# Designing a minibinder against a barstar family protein

The target is a barstar family protein from a Leptospiraceae bacterium.

Target sequence: MVKKDARPLYIIHGEKVHSLDDFYDEMARLTGSLTGKGPDSRNLNALLDVLRGGLAAHEYMEPITLIWSNFHLGSKFSGKADVLECIAEAENVTFRKENFECQGG

Starting binder sequence: NPYRIFVKAFNVEDENAIVTVEVLSASYDEDTNIVTVHARIFDNGVQIADDTFDLTLDDNNMGFLRLVDDDGTPYVLVVRLQ

Co-folded model of the target and the binder:
């Protein structure tokens, strides 16, 4: 049957992502890296390094699952396609977009 | 109104898999911020789970639990308190 899986699970709150900085803010919350602002700290090479691991969060090349929840509720912004391509380059990352919309009570 | 507990699951590796959840019971503990759910989970109609799961809620009142079956197939169980 099923059991708990100890492999890392990261959830980007897509409804909060309306700019490139919002995306990096979510990654910083999840990984403890990318906390510096500006292009010297937040760029695609740094993102790929963080996704591959061996820094603050998961081990280098450890298989991880990254979920961009409620992707449709976020905004279009410059660099979004580049970030998605960077995520796709990280061989250790299984990436999913999933909608978890719930009607309020 | 009582709390409503939304429950969903999905197959991490197969976006086309129809994963359904039959909730037998669900409760929320305000002191621990944990949702406890007894659920049966089906992947394309095949039962893969009948168990009790505890999920700690995040700041969005959502809980996520990564699961794996005997074949190594990964799933995520999702709850939301509303």
């Amino acid at each position: 049957m099923v059991k708990k899986d100890a492999r890392p699970l990261y959830i980007i709150h897509g409804e909060k992502v309306h700019s490139l900085d919002d995306f990096y803010d979510e990654m910083a919350r999840l990984t403890g890296s990318l906390t510096g602002k500006g292009p010297d700290s937040r760029n695609l090479n740094a993102l790929l390094d963080v996704l591959r691991g061996g820094l603050a969060a998961h081990e280098y090349m450890e298989p991880i699952t990254l979920i961009w929840s409620n992707f449709h509720l976020g905004s279009k912004f410059s660099g979004k396609a580049d970030v998605l391509e960077c995520i796709a380059e990280a061989e250790n990352v299984t990436f999913r977009k999933e909608n978890f919309e719930c009607q309020g009570g | 109104n009582p709390y409503r507990i939304f429950v969903k699951a999905f197959n991490v590796e197969d976006e086309n898999a129809i994963v359904t959840v039959e909730v037998l019971s669900a409760s929320y503990d305000e002191d621990t911020n944990i949702v406890t759910v007894h659920a049966r989970i089906f992947d394309n109609g095949v039962q893969i789970a009948d168990d009790t799961f505890d999920l700690t809620l995040d700041d969005n009142n959502m809980g996520f639990l990564r699961l794996v079956d005997d074949d190594g197939t990964p799933y995520v169980l999702v709850v939301r308190l509303q």

None of these binders has been made or tested; all structures and binding effects are computed predictions.

Variant 1. Binder Val12 to Trp replaces a loop residue that packs against the target's Thr65 and Thr94 and hydrogen-bonds through its backbone to target Arg96. The calculation strongly disfavors this replacement. No reliable bound arrangement emerges, possibly because the large indole cannot fit where valine sits.

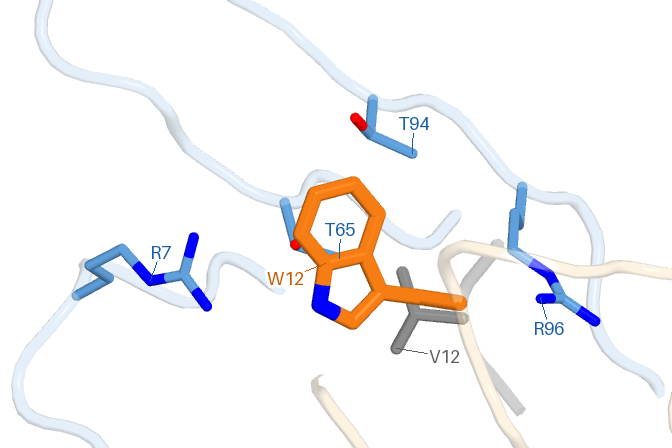
Val12 to Trp near target Thr65, Thr94 and Arg96, with the old side chain gray, the new one orange and target residues blue. Throughout, dashed lines are the polar contacts of just the one model drawn; the text goes by what most predictions agree on, which may be fewer bonds.

Variant 2. Binder Arg66 to Gln alters strand 5, where arginine forms a salt bridge with target Asp5 and a hydrogen bond with Thr65, but lies near the target's positive Arg7. Predicted affinity rises, and Gln66 enters the baseline. Glutamine keeps the Thr65 bond and backbone pairing with Asp5, packs against target Leu9 and bonds to the Arg7 backbone. Relief of repulsion and the added contacts probably outweigh the lost salt bridge.

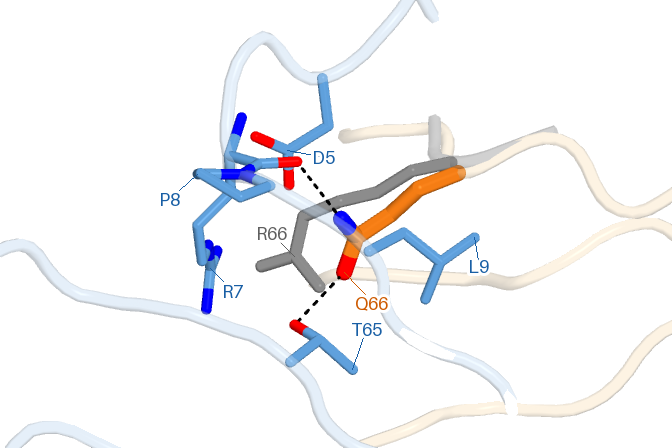
Arg66 to Gln beside target Asp5, Arg7, Leu9 and Thr65.

Variant 3. The binder takes Glu15 to Tyr, Phe53 to Lys and Arg80 to Ser, at positions that respectively graze target Arg96, rest on Val2 and rest on Cys102. The variant scores below the baseline. Tyr15 packs against Arg96, but Lys53 leaves Val2 and Ser80 hardly reaches Cys102, so the lost packing may exceed the gain.

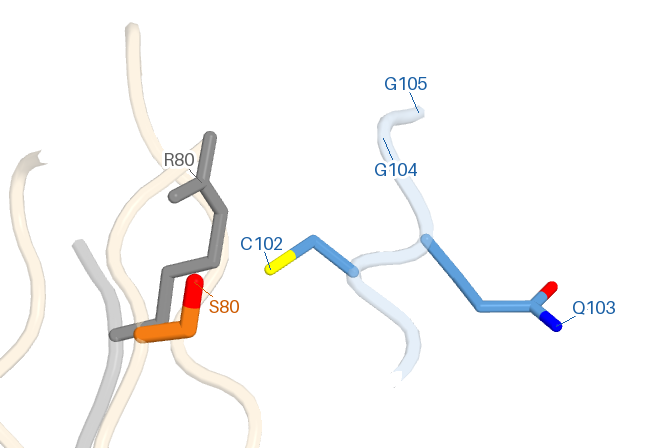
Arg80 to Ser near target Cys102 and Gln103.

Variant 4. Lys8 to Leu and Phe10 to Trp change binder strand 1, alongside Glu15 to Thr in a loop. Lys8 forms a salt bridge with target Glu98 and bonds to the Asn99 backbone; Phe10 covers target Ile67, Arg96, Glu98 and Phe100; Glu15 grazes Arg96. The combination is expected to hurt. Trp10 touches the same partners and Thr15 packs on Arg96, while Leu8 retains only packing on Phe100. Its missing polar interactions are one possible cause.

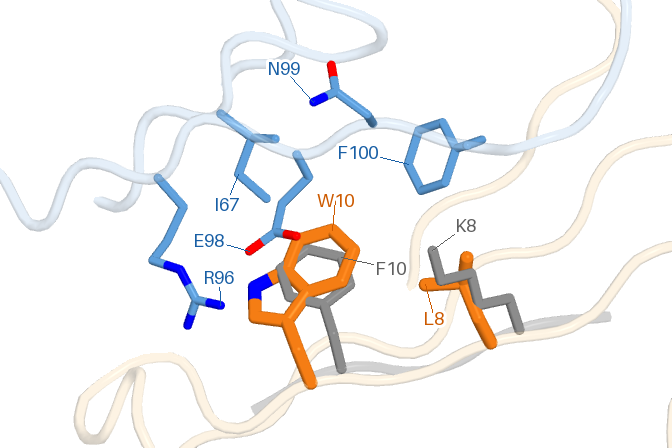
Phe10 to Trp and Lys8 to Leu near target Arg96, Glu98, Asn99 and Phe100.

Variant 5. Binder Ala49 to Ile enlarges a strand 4 side chain resting on target Val2. Predicted affinity falls. Isoleucine still touches Val2, but binder Ile48 loses that contact and binder Asp70 loses its backbone bond to target Met1. The extra bulk may displace the target's N-terminal segment.

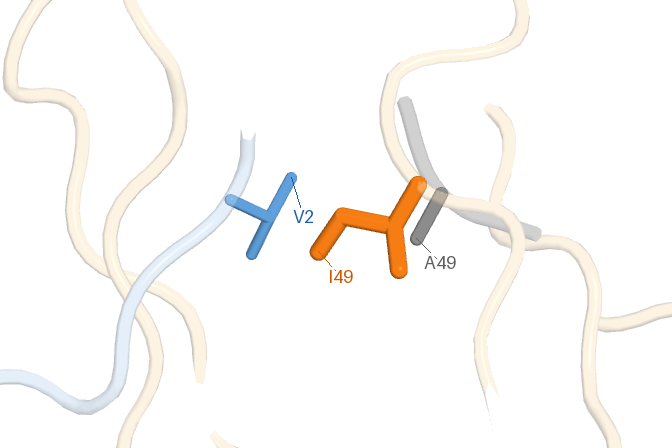
Ala49 to Ile beside target Val2.

Variant 6. Phe10 to His, Ala49 to Glu and Phe53 to Tyr replace the binder residue covering target Ile67, Arg96, Glu98 and Phe100, and two that touch target Val2. Together they are predicted to be harmful. His10 bonds to Arg96 but gives up its other partners; Glu49 stays on Val2, while Tyr53 leaves it. Added polarity probably suits these largely nonpolar patches poorly.

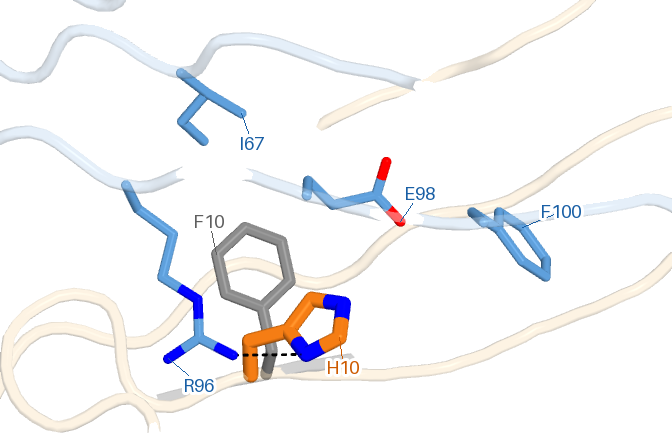
Phe10 to His near target Ile67, Arg96, Glu98 and Phe100.

Variant 7. The binder receives Val12 to Ile, Gln66 to Arg and Asp70 to Glu. In the baseline, Val12 only brushes target Thr65, Thr94 and Arg96, Gln66 bonds to target Asp5, Arg7 and Thr65, and Asp70 pairs with the target's Met1 backbone. The calculation disfavors the set. Ile12 engages Thr65 and Arg96, but Glu70 loses the Met1 bond, and Arg66 restores the likely repulsion with Arg7.

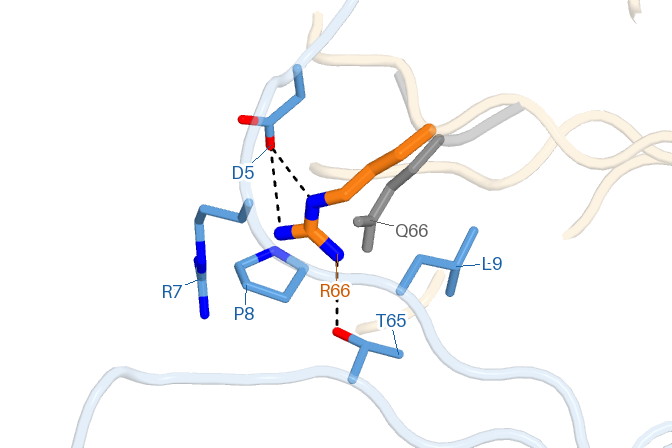
Gln66 to Arg beside target Asp5, Arg7 and Thr65.

Variant 8. Phe6 to Met, Lys8 to Phe and Phe53 to Val are combined. Binder Phe6 has no stable partner, Lys8 engages target Glu98, Asn99 and Phe100, and Phe53 touches target Val2. Predicted affinity is essentially unchanged, so the baseline stays. Met6 and Phe8 both pack on target Cys102, perhaps offsetting the loss of lysine's polar bonds and of the Val2 contact at position 53.

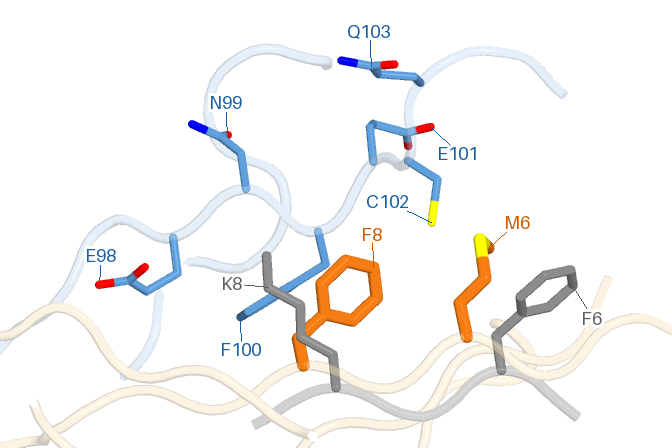
Lys8 to Phe and Phe6 to Met near target Glu98, Phe100 and Cys102.

Variant 9. The replacements are Asn11 to Trp, Asp59 to Asn and Phe64 to Tyr. Binder Asn11 bonds through its backbone to target Arg96, Asp59 has no regular partner, and Phe64 packs against target Ile11 and Phe100. This variant is expected to hurt binding. The contacts stay the same and do not explain why.

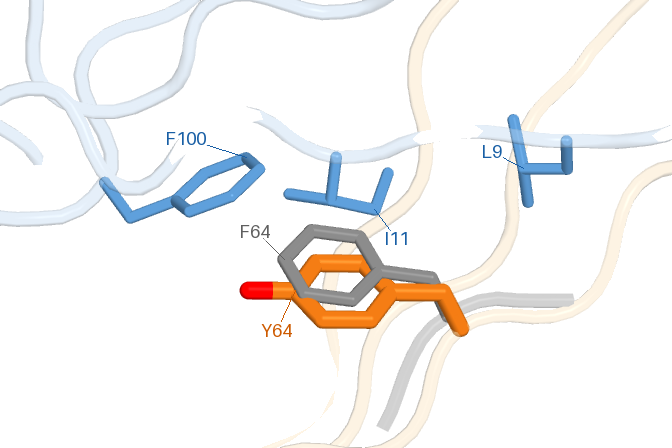
Phe64 to Tyr near target Leu9, Ile11 and Phe100.

Variant 10. Binder Phe10 to Asn exchanges the ring lying on target Ile67, Arg96, Glu98 and Phe100 for a small amide. The result scores below the baseline. Asparagine bonds to Glu98, but the ring's packing disappears, and binder Phe64 also leaves Phe100. A hydrogen bond appears to be a poor substitute for nonpolar contact here.

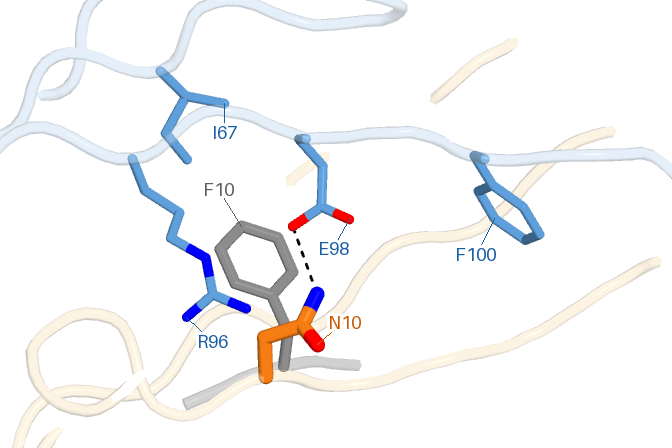
Phe10 to Asn near target Ile67, Arg96, Glu98 and Phe100.

Variant 11. Asn60 to Ser and Val78 to Ala shorten two binder side chains. Asn60, in a loop, bonds to target His13, Glu15 and Lys16; Val78, in strand 6, touches target Phe100. The pair is favored by the calculation and joins the baseline. Ser60 keeps only the His13 bond. Ala78 still touches Phe100, which gains binder Arg80 as a partner but loses binder Phe10, Met62 and Phe64. Smaller residues may let the surfaces settle better, though the contacts offer no clear explanation.

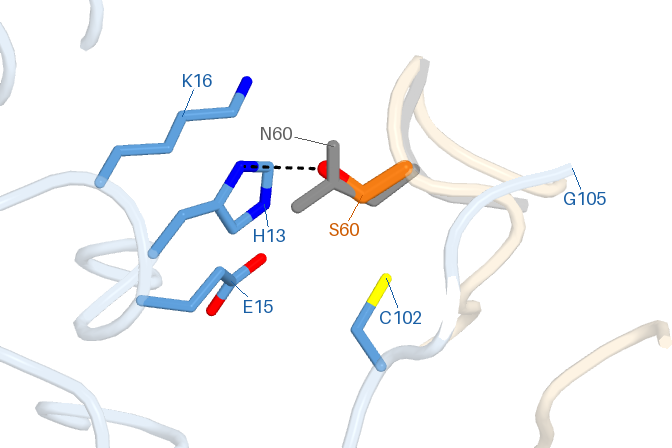
Asn60 to Ser near target His13, Glu15 and Lys16.

Variant 12. Gln66 to His and Val68 to Ile both lie in binder strand 5. Gln66 contacts target Asp5, Arg7, Leu9 and Thr65, while Val68 pairs with the target's Lys3 backbone and packs on Lys3 and Asp5. The replacements are predicted to be harmless but bring no gain, and are not kept. His66 adds a bond to Asp5; otherwise both residues reproduce the old contacts, consistent with the tie.

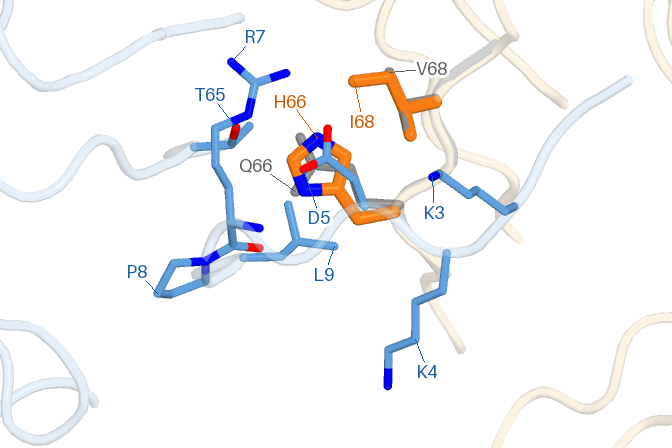
Gln66 to His and Val68 to Ile along target Lys3, Asp5, Arg7 and Thr65.

Variant 13. The binder takes Ser60 to Gly, Gln66 to Arg and Ala78 to Val. Ser60 bonds to target His13, Gln66 to Asp5, Arg7 and Thr65, and Ala78 touches target Phe100. Predicted affinity falls sharply. Gly60 loses the His13 bond, Arg66 again sits near Arg7, and Val78 stays on Phe100 while binder Arg80 leaves it. The penalties may accumulate, as all three positions retreat from earlier accepted replacements.

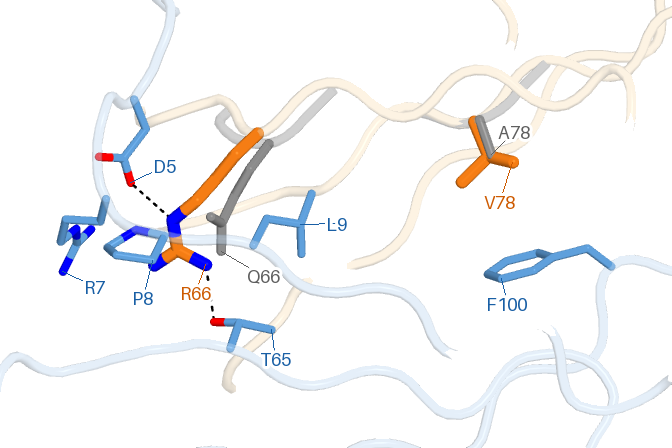
Gln66 to Arg and Ala78 to Val with target Asp5, Arg7 and Phe100.

Variant 14. Binder Asp69 to Asn removes a charge from a strand 5 residue that only skims target Met1 and Val2. It scores level with the baseline and is not adopted. Asparagine bonds to the Met1 backbone and packs on Val2, but such contacts at a chain end may be worth little.

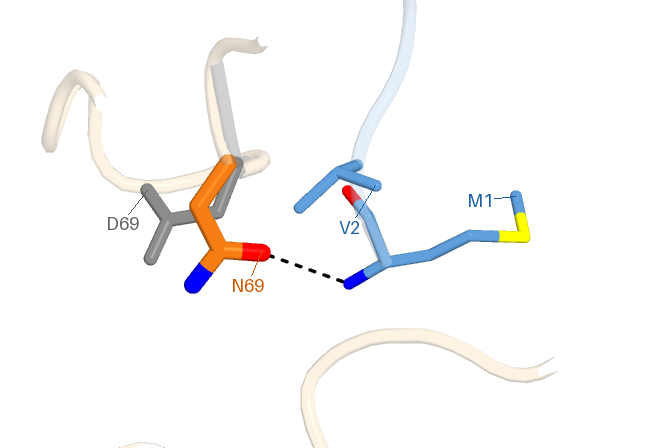
Asp69 to Asn beside target Met1 and Val2.

Variant 15. Asp14 to His changes a binder loop residue grazing target Arg96, and Gln66 to Arg changes the partner of target Asp5, Arg7, Leu9 and Thr65. The pair is predicted to be harmful. His14 remains marginal, while Arg66 trades the Leu9 contact and Arg7 backbone bond for an Asp5 salt bridge beside a like charge. Given variant 2, arginine is the likelier cause.

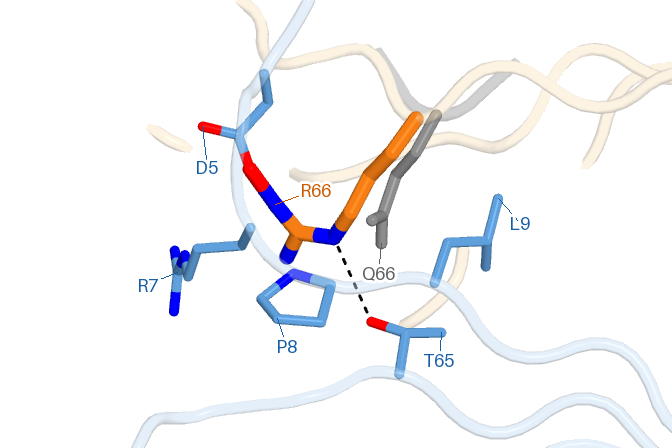
Gln66 to Arg near target Asp5, Arg7 and Leu9.

Variant 16. Lys8 to Arg, Leu67 to Ala and Val68 to Arg are made together. Binder Lys8 engages target Glu98, Asn99 and Phe100, Leu67 rests on target Val2, and Val68 lies along target Lys3 and Asp5. The calculation is indifferent, and the baseline stands. Arg8 preserves lysine's interactions, and Ala67 makes only faint contact. Arg68 gains an Asp5 salt bridge but approaches target Arg7, so gains and losses may cancel.

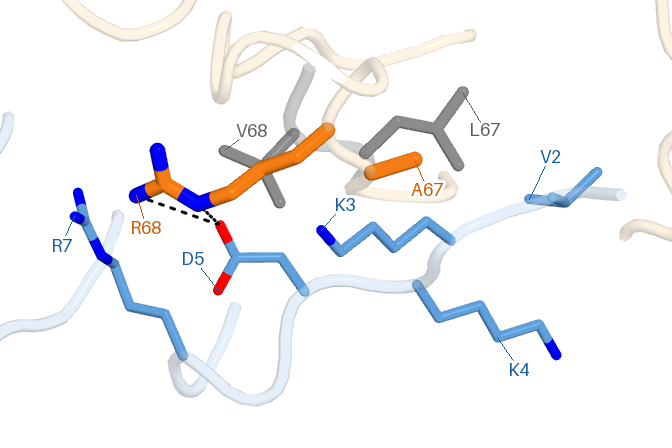
Val68 to Arg and Leu67 to Ala near target Val2, Lys3, Asp5 and Arg7.

Variant 17. Phe10 to Ile accompanies Gln66 to His and Val68 to Ile. Binder Phe10 currently covers target Ile67, Arg96 and Glu98; the other two line the target's Lys3 to Leu9 stretch. The set is predicted to be helpful, and all three enter the baseline. Ile10 packs on Glu98 and Phe100, binder Val12 regains its backbone bond to Arg96, and His66 and Ile68 behave much as in variant 12. Since that pair alone made no difference, the compact, nonpolar Ile10 probably supplies the gain, perhaps with their help.

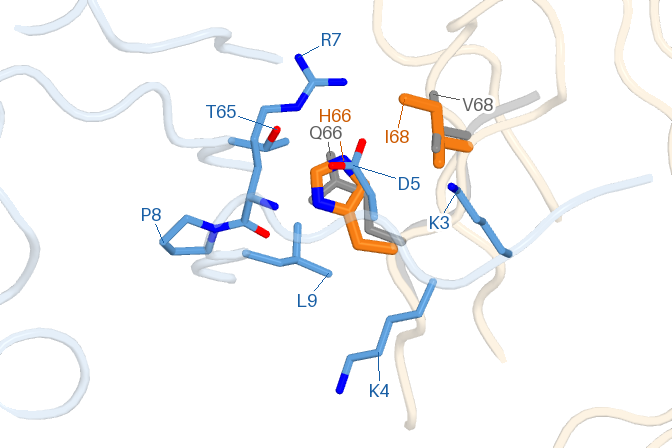
Gln66 to His and Val68 to Ile beside target Lys3, Asp5, Arg7 and Leu9.

Variant 18. Ile68 to Glu and Pro74 to Lys put charges into the binder where Ile68 packs on target Lys3 and Asp5, and Pro74 on target Arg7. The variant scores far below the baseline. Glu68 loses packing on Lys3 and lies near the negative Asp5; Lys74 forms a salt bridge with Asp5 but lies near the positive Arg7. Two like-charge encounters plausibly account for the drop.

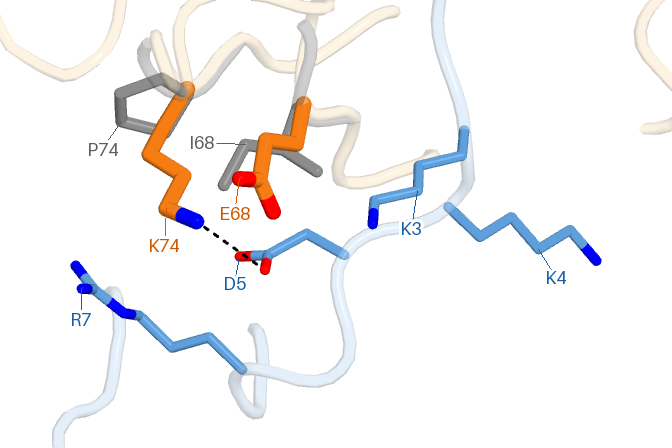
Ile68 to Glu and Pro74 to Lys near target Lys3, Asp5 and Arg7.

Variant 19. Met62 to Phe and His66 to Phe alter binder strand 5, where Met62 touches target Phe100 and His66 bonds to target Asp5, Thr65 and the Arg7 backbone. Predicted affinity falls. Both phenylalanines keep the packing, but Phe66 cannot make side-chain hydrogen bonds, a likely contributor to the decline.

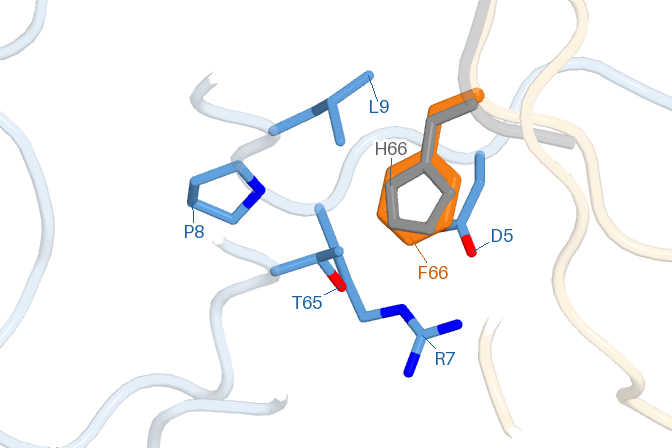
His66 to Phe beside target Asp5, Arg7, Leu9 and Thr65.

The best design is variant 17, which carries Ile10, Ser60, His66, Ile68 and Ala78 and is predicted to bind far better than the starting binder.

Final binder sequence: NPYRIFVKAINVEDENAIVTVEVLSASYDEDTNIVTVHARIFDNGVQIADDTFDLTLDDSNMGFLHLIDDDGTPYVLAVRLQ

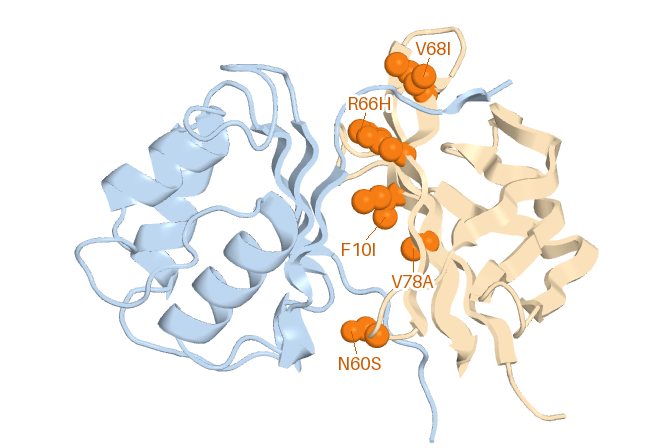
The final complex, with the target pale blue, the binder pale orange and side chains that differ from the start as orange spheres.

The predictions favor a binder that pairs its backbone with the target's N-terminal segment, using positions 66, 68 and 70 against target Asp5, Lys3 and Met1. Position 66 does best with an uncharged hydrogen-bonding side chain, Gln or His, and position 68 is well served by Val or Ile. Added charges need caution here, because a residue attracted to target Asp5 tends to approach Arg7 too.

Around target Phe100, the calculations favor nonpolar packing from binder positions 10, 62, 64 and 78, especially Ile at 10, with Lys or Arg at 8 reaching target Glu98. Ser60, bonded to target His13, is favored together with Ala78. The replacements most clearly predicted to be worth avoiding are Trp at 12, Ile at 49, Asn at 10, Arg at 66, and the combination of Glu68 with Lys74.